An exposed leucine on a β-strand marks this site on ketohydroxyglutarate aldolase from Nesterenkonia. It belongs to a hydrophobic patch bordered by charged side chains.

The target sequence: MTEQEWVVTVADVYLTHLDDVIADLESVGFRPSGVLRSLGQVTGCTSAAHASADSVRGALASVTGVTAVDAVHRYRAAPPDADIQ

The starting design, a 72-residue minibinder: SNNESEFDFYYIQAIIKELVKKKAKKGFSIDEMVKIFIKAMEEYDGKPEYSEEEIKEMMTEAYKEYLKEQQQ

In silico complex, binder last:
């Protein structure tokens, strides 16, 4: 299994503590790749070797300050659409 | 040739979806949300890969989905 990519959204009241939220995300296996501070959104990935995507999403969503966790599914659209005429 | 772009279409869709949920309930217009998104992307890494019009189309789609979710 490859890595799973996510967009994690943080509550506005936690934006002044965003670095702490990010550290908590890292403690459950999240590796951040981009931070949109004014939006409170963090992009990144997790390793899915031992856990289902649903279980990983639950762990990320349980971090204090997180209001949403959205999976990024890049492989479903790009190659088939490019091939279909 | 590869899919290593950090802010490609799929990331943008998820980002915009949650931005709309946060701002539309506070009464922000689609145009205001587009400007908020573009400013955030410029602060992060410069110019976005998509034009303002393309971003507005994505924001409009997300707003329609938000309205559907507000229905019972």
């Amino acid at each position: 299994m490859t890595e799973q990519e996510w967009v994690v959204t943080v509550a506005d009241v936690y934006l002044t503590h965003l670095d702490d939220v990010i550290a908590d995300l890292e403690s459950v296996g999240f590796r951040p790749s981009g931070v949109l501070r004014s939006l409170g959104q963090v992009t990144g990935c997790t390793s899915a070797a031992h856990a289902s995507a649903d279980s990983v999403r639950g762990a990320l969503a349980s971090v204090t300050g997180v209001t949403a966790v959205d999976a990024v599914h890049r492989y479903r659209a790009a190659p088939p659409d490019a091939d279909i005429q | 040739s590869n899919n290593e772009s950090e802010f490609d279409f799929y990331y943008i869709q998820a980002i915009i979806k949650e931005l709309v949920k946060k701002k539309a309930k506070k009464g922000f217009s689609i145009d205001e949300m587009v400007k908020i998104f573009i400013k955030a992307m410029e602060e992060y890494d410069g110019k976005p890969e998509y034009s303002e019009e393309e971003i507005k189309e994505m924001m409009t789609e997300a707003y329609k989905e938000y309205l559907k979710e507000q229905q019972q």

All structures and outcomes here are computed predictions about the interface, not measurements.

That leucine, target L36, meets binder F7, I15, M41 and Y44. The binder's first helix crosses the target's strands, pairing K17 with target D70, and K22 and K26 with target D12. Each variant is built from, and compared with, the best design so far: the incumbent.

## Y10R/E18D

Q: Before Y10R/E18D goes on the order sheet, is it predicted to hurt binding?

A: Yes, predicted binding suffers. In the first helix, Y10 lies against target H73 and R74, whereas arginine meets target Y75. The shorter D18 loses target T9 and A68 but stays near the like-charged target D70. The binder also loses D8's salt bridge to target R74 and M41's contact with target L36. Either swap could be responsible.

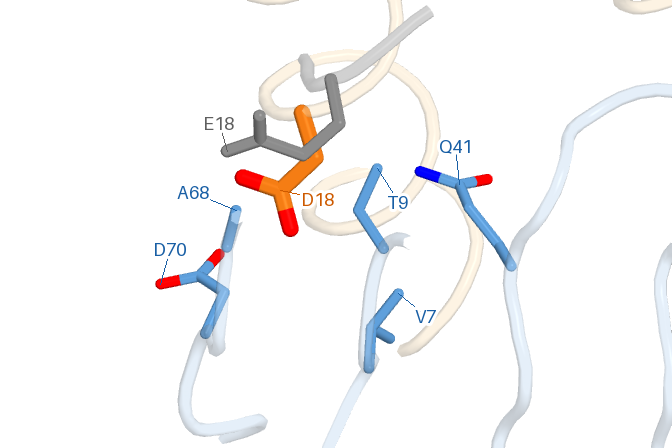
E18D beside target T9, A68 and D70, with the old side chain gray, the new one orange and target residues blue. The close-ups each come from a single predicted structure, whose polar contacts are dashed; a bond that most other predictions lack is treated as absent in the text.

## Y10P/Y44A

Q: Is Y10P/Y44A a predicted improvement over the incumbent?

A: No, it is on par, and the incumbent stays. Proline trades target H73 and R74 for V72. In the second helix, alanine gives up Y44's hydrogen bond to the target S33 backbone and most of its packing on target G34 through L36. Neither ring appears essential.

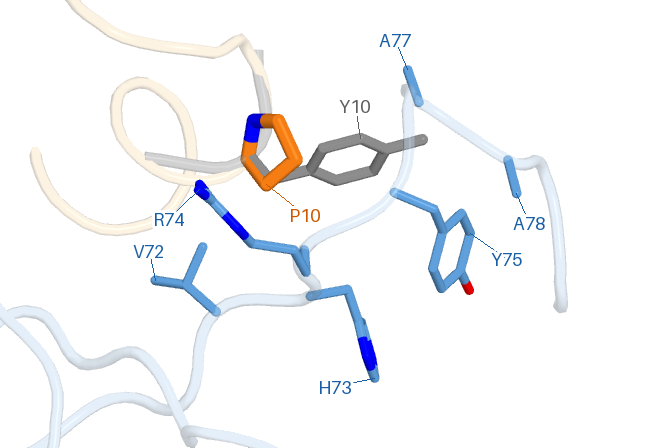
Y10P near target V72, H73 and R74.

## E18D/A40D

Q: Is E18D/A40D harmful or helpful to the modelled complex?

A: Very harmful, leaving no reliable binding arrangement. In the incumbent, second-helix A40 rests on target L39. Aspartate there would press a charge against leucine, a plausible penalty, though shortening E18 may contribute too.

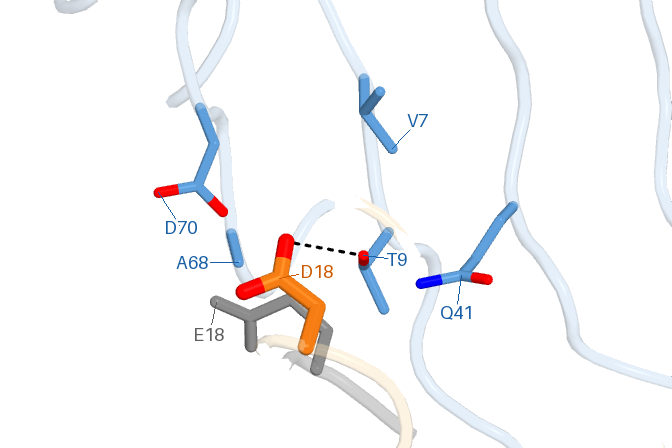
E18D with target T9, Q41 and D70.

## I15L/A40Y

Q: Would you expect I15L/A40Y to improve on the incumbent?

A: No, it is a large predicted step backward, and the binder's placement becomes uncertain. I15 had fitted among target V7, L36 and Q41. Leucine branches differently, and tyrosine at 40 may crowd target L39, but we cannot separate the two effects.

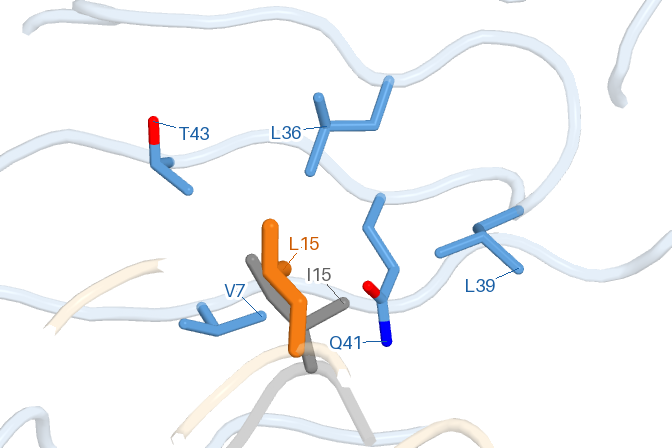
I15L among target V7, L36 and Q41.

## E18D/K22N/A40I/E43Y

Q: Does E18D/K22N/A40I/E43Y hurt predicted binding?

A: Yes, severely, and no dependable complex emerges. Binder K22 had reached target D12 and the backbones of target V10 and L39; asparagine lacks its length and charge. Position 18 again shrinks and 40 again grows, while E43 had only grazed target S38. The blame may be shared.

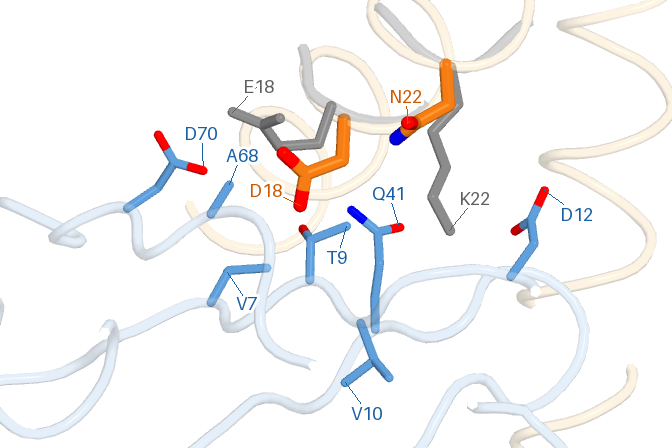
E18D and K22N laid onto the earlier design's pose, near target T9, D12 and D70.

## N3V/K26H

Q: Does N3V/K26H beat the incumbent in predicted binding?

A: No, it is about level and is not kept. Loop position 3 has no lasting target contact either way. Histidine loses K26's salt bridge to target D12, and binder K22 loses its hydrogen bond to target V10, suggesting that both links are dispensable.

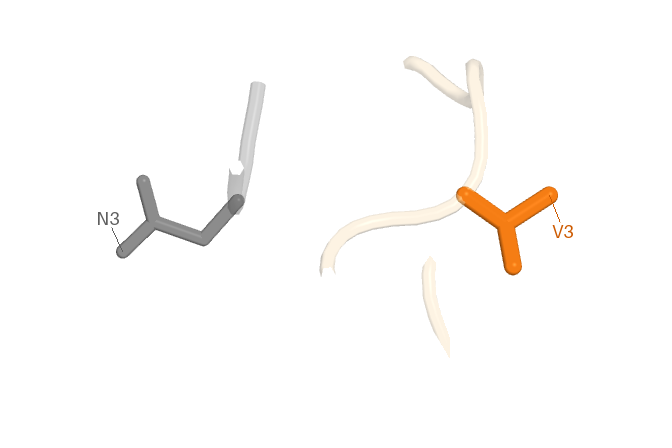
N3V, with the old binder laid onto the new pose and no target residue close enough to draw.

## E18Q/D31S

Q: Does E18Q/D31S harm or help the computed complex?

A: Neither, so the incumbent stands. Glutamine keeps E18's packing and replaces the like-charge pairing with a hydrogen bond to target D70. That sounds favorable, yet brings no clear gain. Second-helix position 31 stays out of the interface.

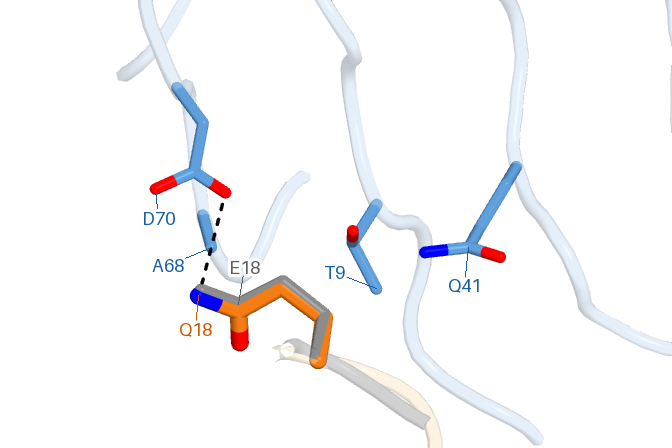
E18Q beside target T9, A68 and D70.

## F7V/I15T

Q: Is F7V/I15T predicted to improve on the incumbent?

A: No, it is a step backward. Valine loses loop residue F7's contact with target L36. Threonine keeps I15's partners but brings a hydroxyl into largely hydrophobic surroundings. Poorer cover of the patch may explain the result, although binder D8 also loses its salt bridge and Y11's contacts shift.

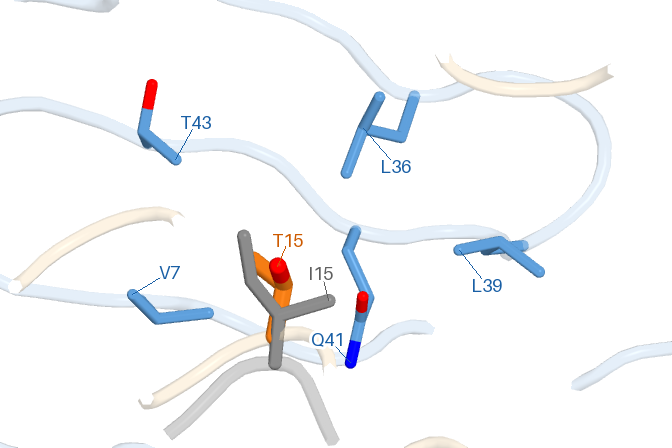
I15T among target V7, L36 and Q41.

## D8F/Y10D/E18V/K22R

Q: Before we order D8F/Y10D/E18V/K22R, should we expect binding to suffer?

A: Yes, greatly; the prediction cannot place the binder with confidence. The swaps remove the charge paired with target R74 and the ring on target H73, and reshape both side chains on target T9. No single cause can be picked out.

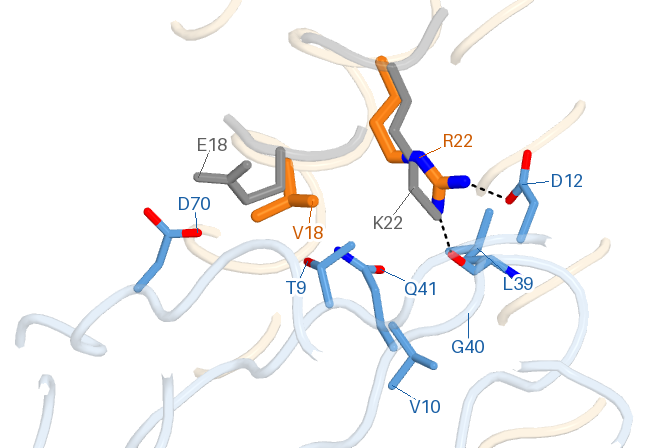
K22R and E18V near target T9, D12 and D70.

## Y10Q/Y11T

Q: Is Y10Q/Y11T an improvement in predicted binding?

A: Yes, and it becomes the incumbent. Binder Y11 had hydrogen-bonded to target E5 and packed against target V7, T43 and V72; threonine only brushes those last three. Q10 likewise skims target V72 and H73, and binder D8 loses its salt bridge. These thinner contacts do not explain the gain.

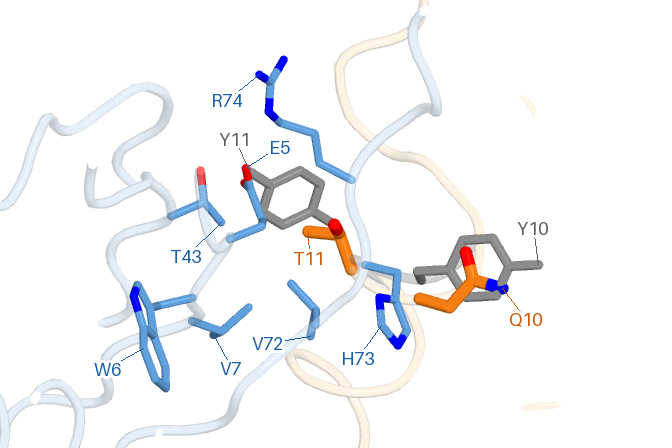
Y11T and Y10Q near target E5, V7, V72 and H73.

## L19R/E43K

Q: Is L19R/E43K harmful or helpful to the modelled complex?

A: Very harmful, with no trustworthy placement. First-helix L19 had lightly touched target L39 and Q41, and second-helix E43 target S38. A long, charged arginine may fit poorly beside that leucine, but the charge reversal at 43 could also matter.

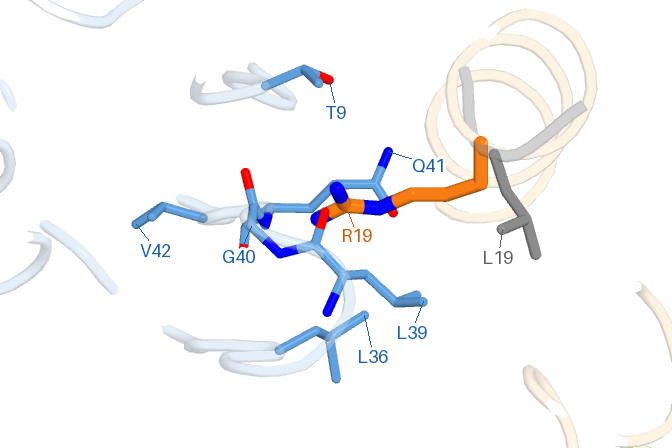
L19R laid onto the earlier design's pose, near target L36, L39 and Q41.

## A14I/E18N

Q: Would you expect A14I/E18N to improve on the incumbent?

A: Yes, predicted binding improves, and both swaps carry forward. In the first helix, A14 reached only target V7; isoleucine also reaches target D70 and V72. Asparagine keeps target T9 and hydrogen-bonds to target D70, while binder Q10 settles against target H73. Since Q18 made a similar bond without a gain, the added hydrophobic packing may matter more, though neither swap is tested alone.

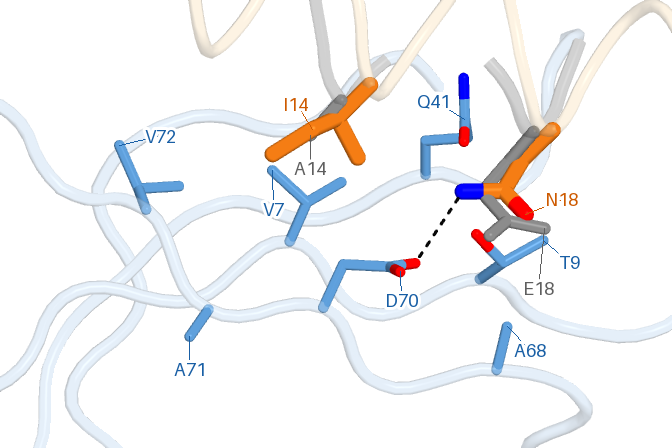
E18N and A14I beside target V7, T9, D70 and V72.

## L19I/M41E

Q: Does L19I/M41E hurt predicted binding?

A: Yes, it suffers. Position 19 touches target L39 before and after, but glutamate largely loses second-helix M41's hold on target L36. Charge beside that leucine is a likely cost, although other contacts shift too, including binder N18 leaving target T9.

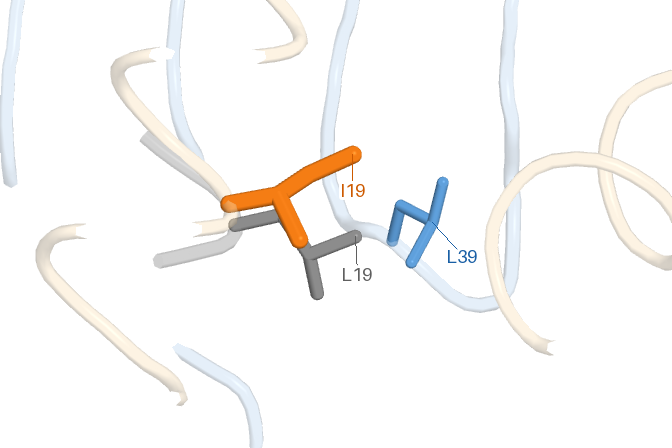
L19I beside target L39.

## Q10P/F28K

Q: Is Q10P/F28K a predicted improvement over the incumbent?

A: No, it is on par and is set aside. Proline gives up Q10's packing on target H73 and its hydrogen bond to that residue's backbone, while loop position 28 stays off the target. Position 10 again looks tolerant.

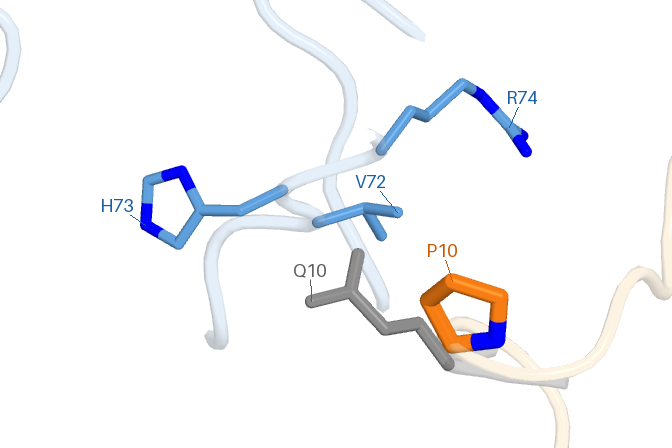
Q10P near target V72, H73 and R74.

## E6Y/F7M

Q: Does E6Y/F7M harm or help the computed complex?

A: Neither, and the incumbent remains. Y6 merely grazes target R74. Methionine loses F7's contact with target T43 but, unlike the earlier valine, still reaches target L36, which may be what counts here.

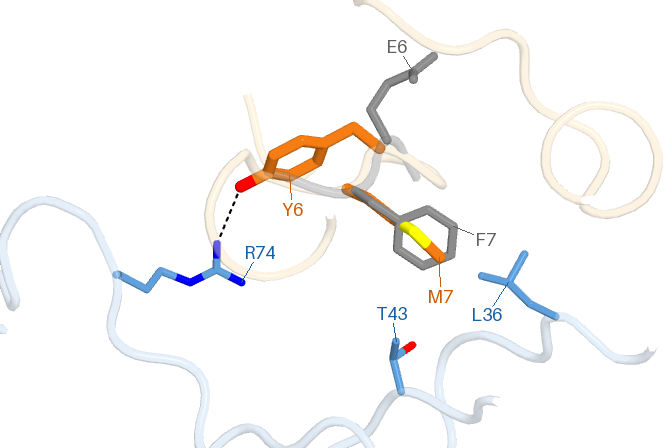
F7M and E6Y near target L36, T43 and R74.

## S5M/E6S/I12T/Q13L

Q: Is S5M/E6S/I12T/Q13L predicted to improve on the incumbent?

A: Yes, and it takes over. Binder loop positions 5 and 6 and helix positions 12 and 13 make no lasting target contact before or after, and Q10 loses its hold on target H73. The contacts offer no explanation; an effect on the binder's own conformation is possible.

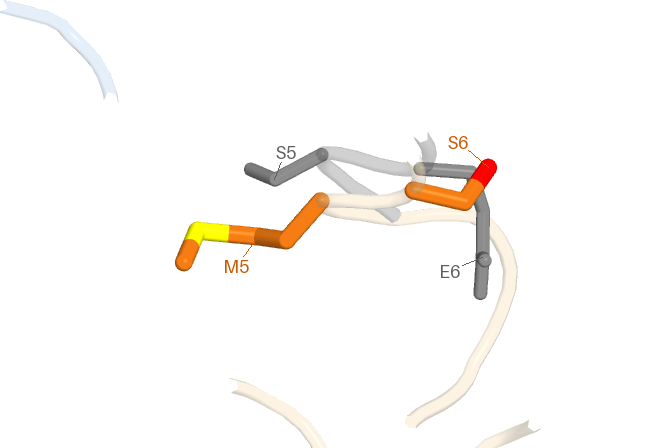
E6S and S5M, with no target residue close enough to draw.

## What the target wants

The last variant is the overall best: SNNEMSFDFQTTLIIIKNLVKKKAKKGFSIDEMVKIFIKAMEEYDGKPEYSEEEIKEMMTEAYKEYLKEQQQ

It carries S5M/E6S/Y10Q/Y11T/I12T/Q13L/A14I/E18N and is predicted to bind far better than the start, with a confidently modelled interface.

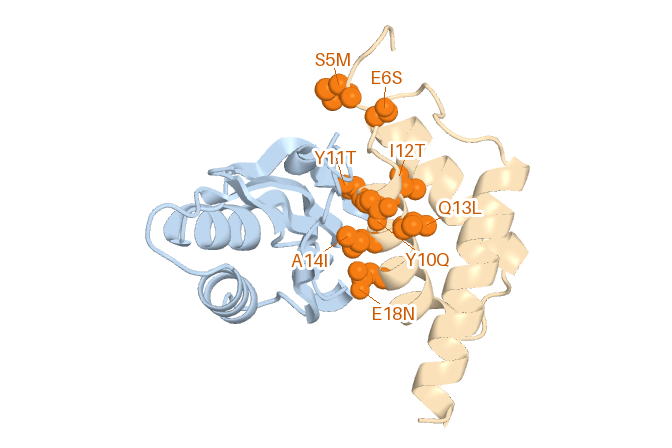
The final complex, with the target pale blue, the binder pale orange and side chains that differ from the start as orange spheres.

The predictions favor hydrophobic cover for target L36: phenylalanine or methionine at binder position 7, isoleucine at 15 and methionine at 41. They also favor isoleucine at 14 over target V7 and V72, together with a neutral amide at 18 beside target D70. The best design keeps a small alanine at 40 against target L39, and lysines at 17 and 22 facing the target's aspartates. Aromatic rings at binder positions 10, 11 and 44 appear unnecessary.

Because swaps always come in groups, the warnings are inferences. The predictions disfavor bulk or charge at binder position 40, charge at 19 or 41, aspartate at 18, and replacing I15 or K22.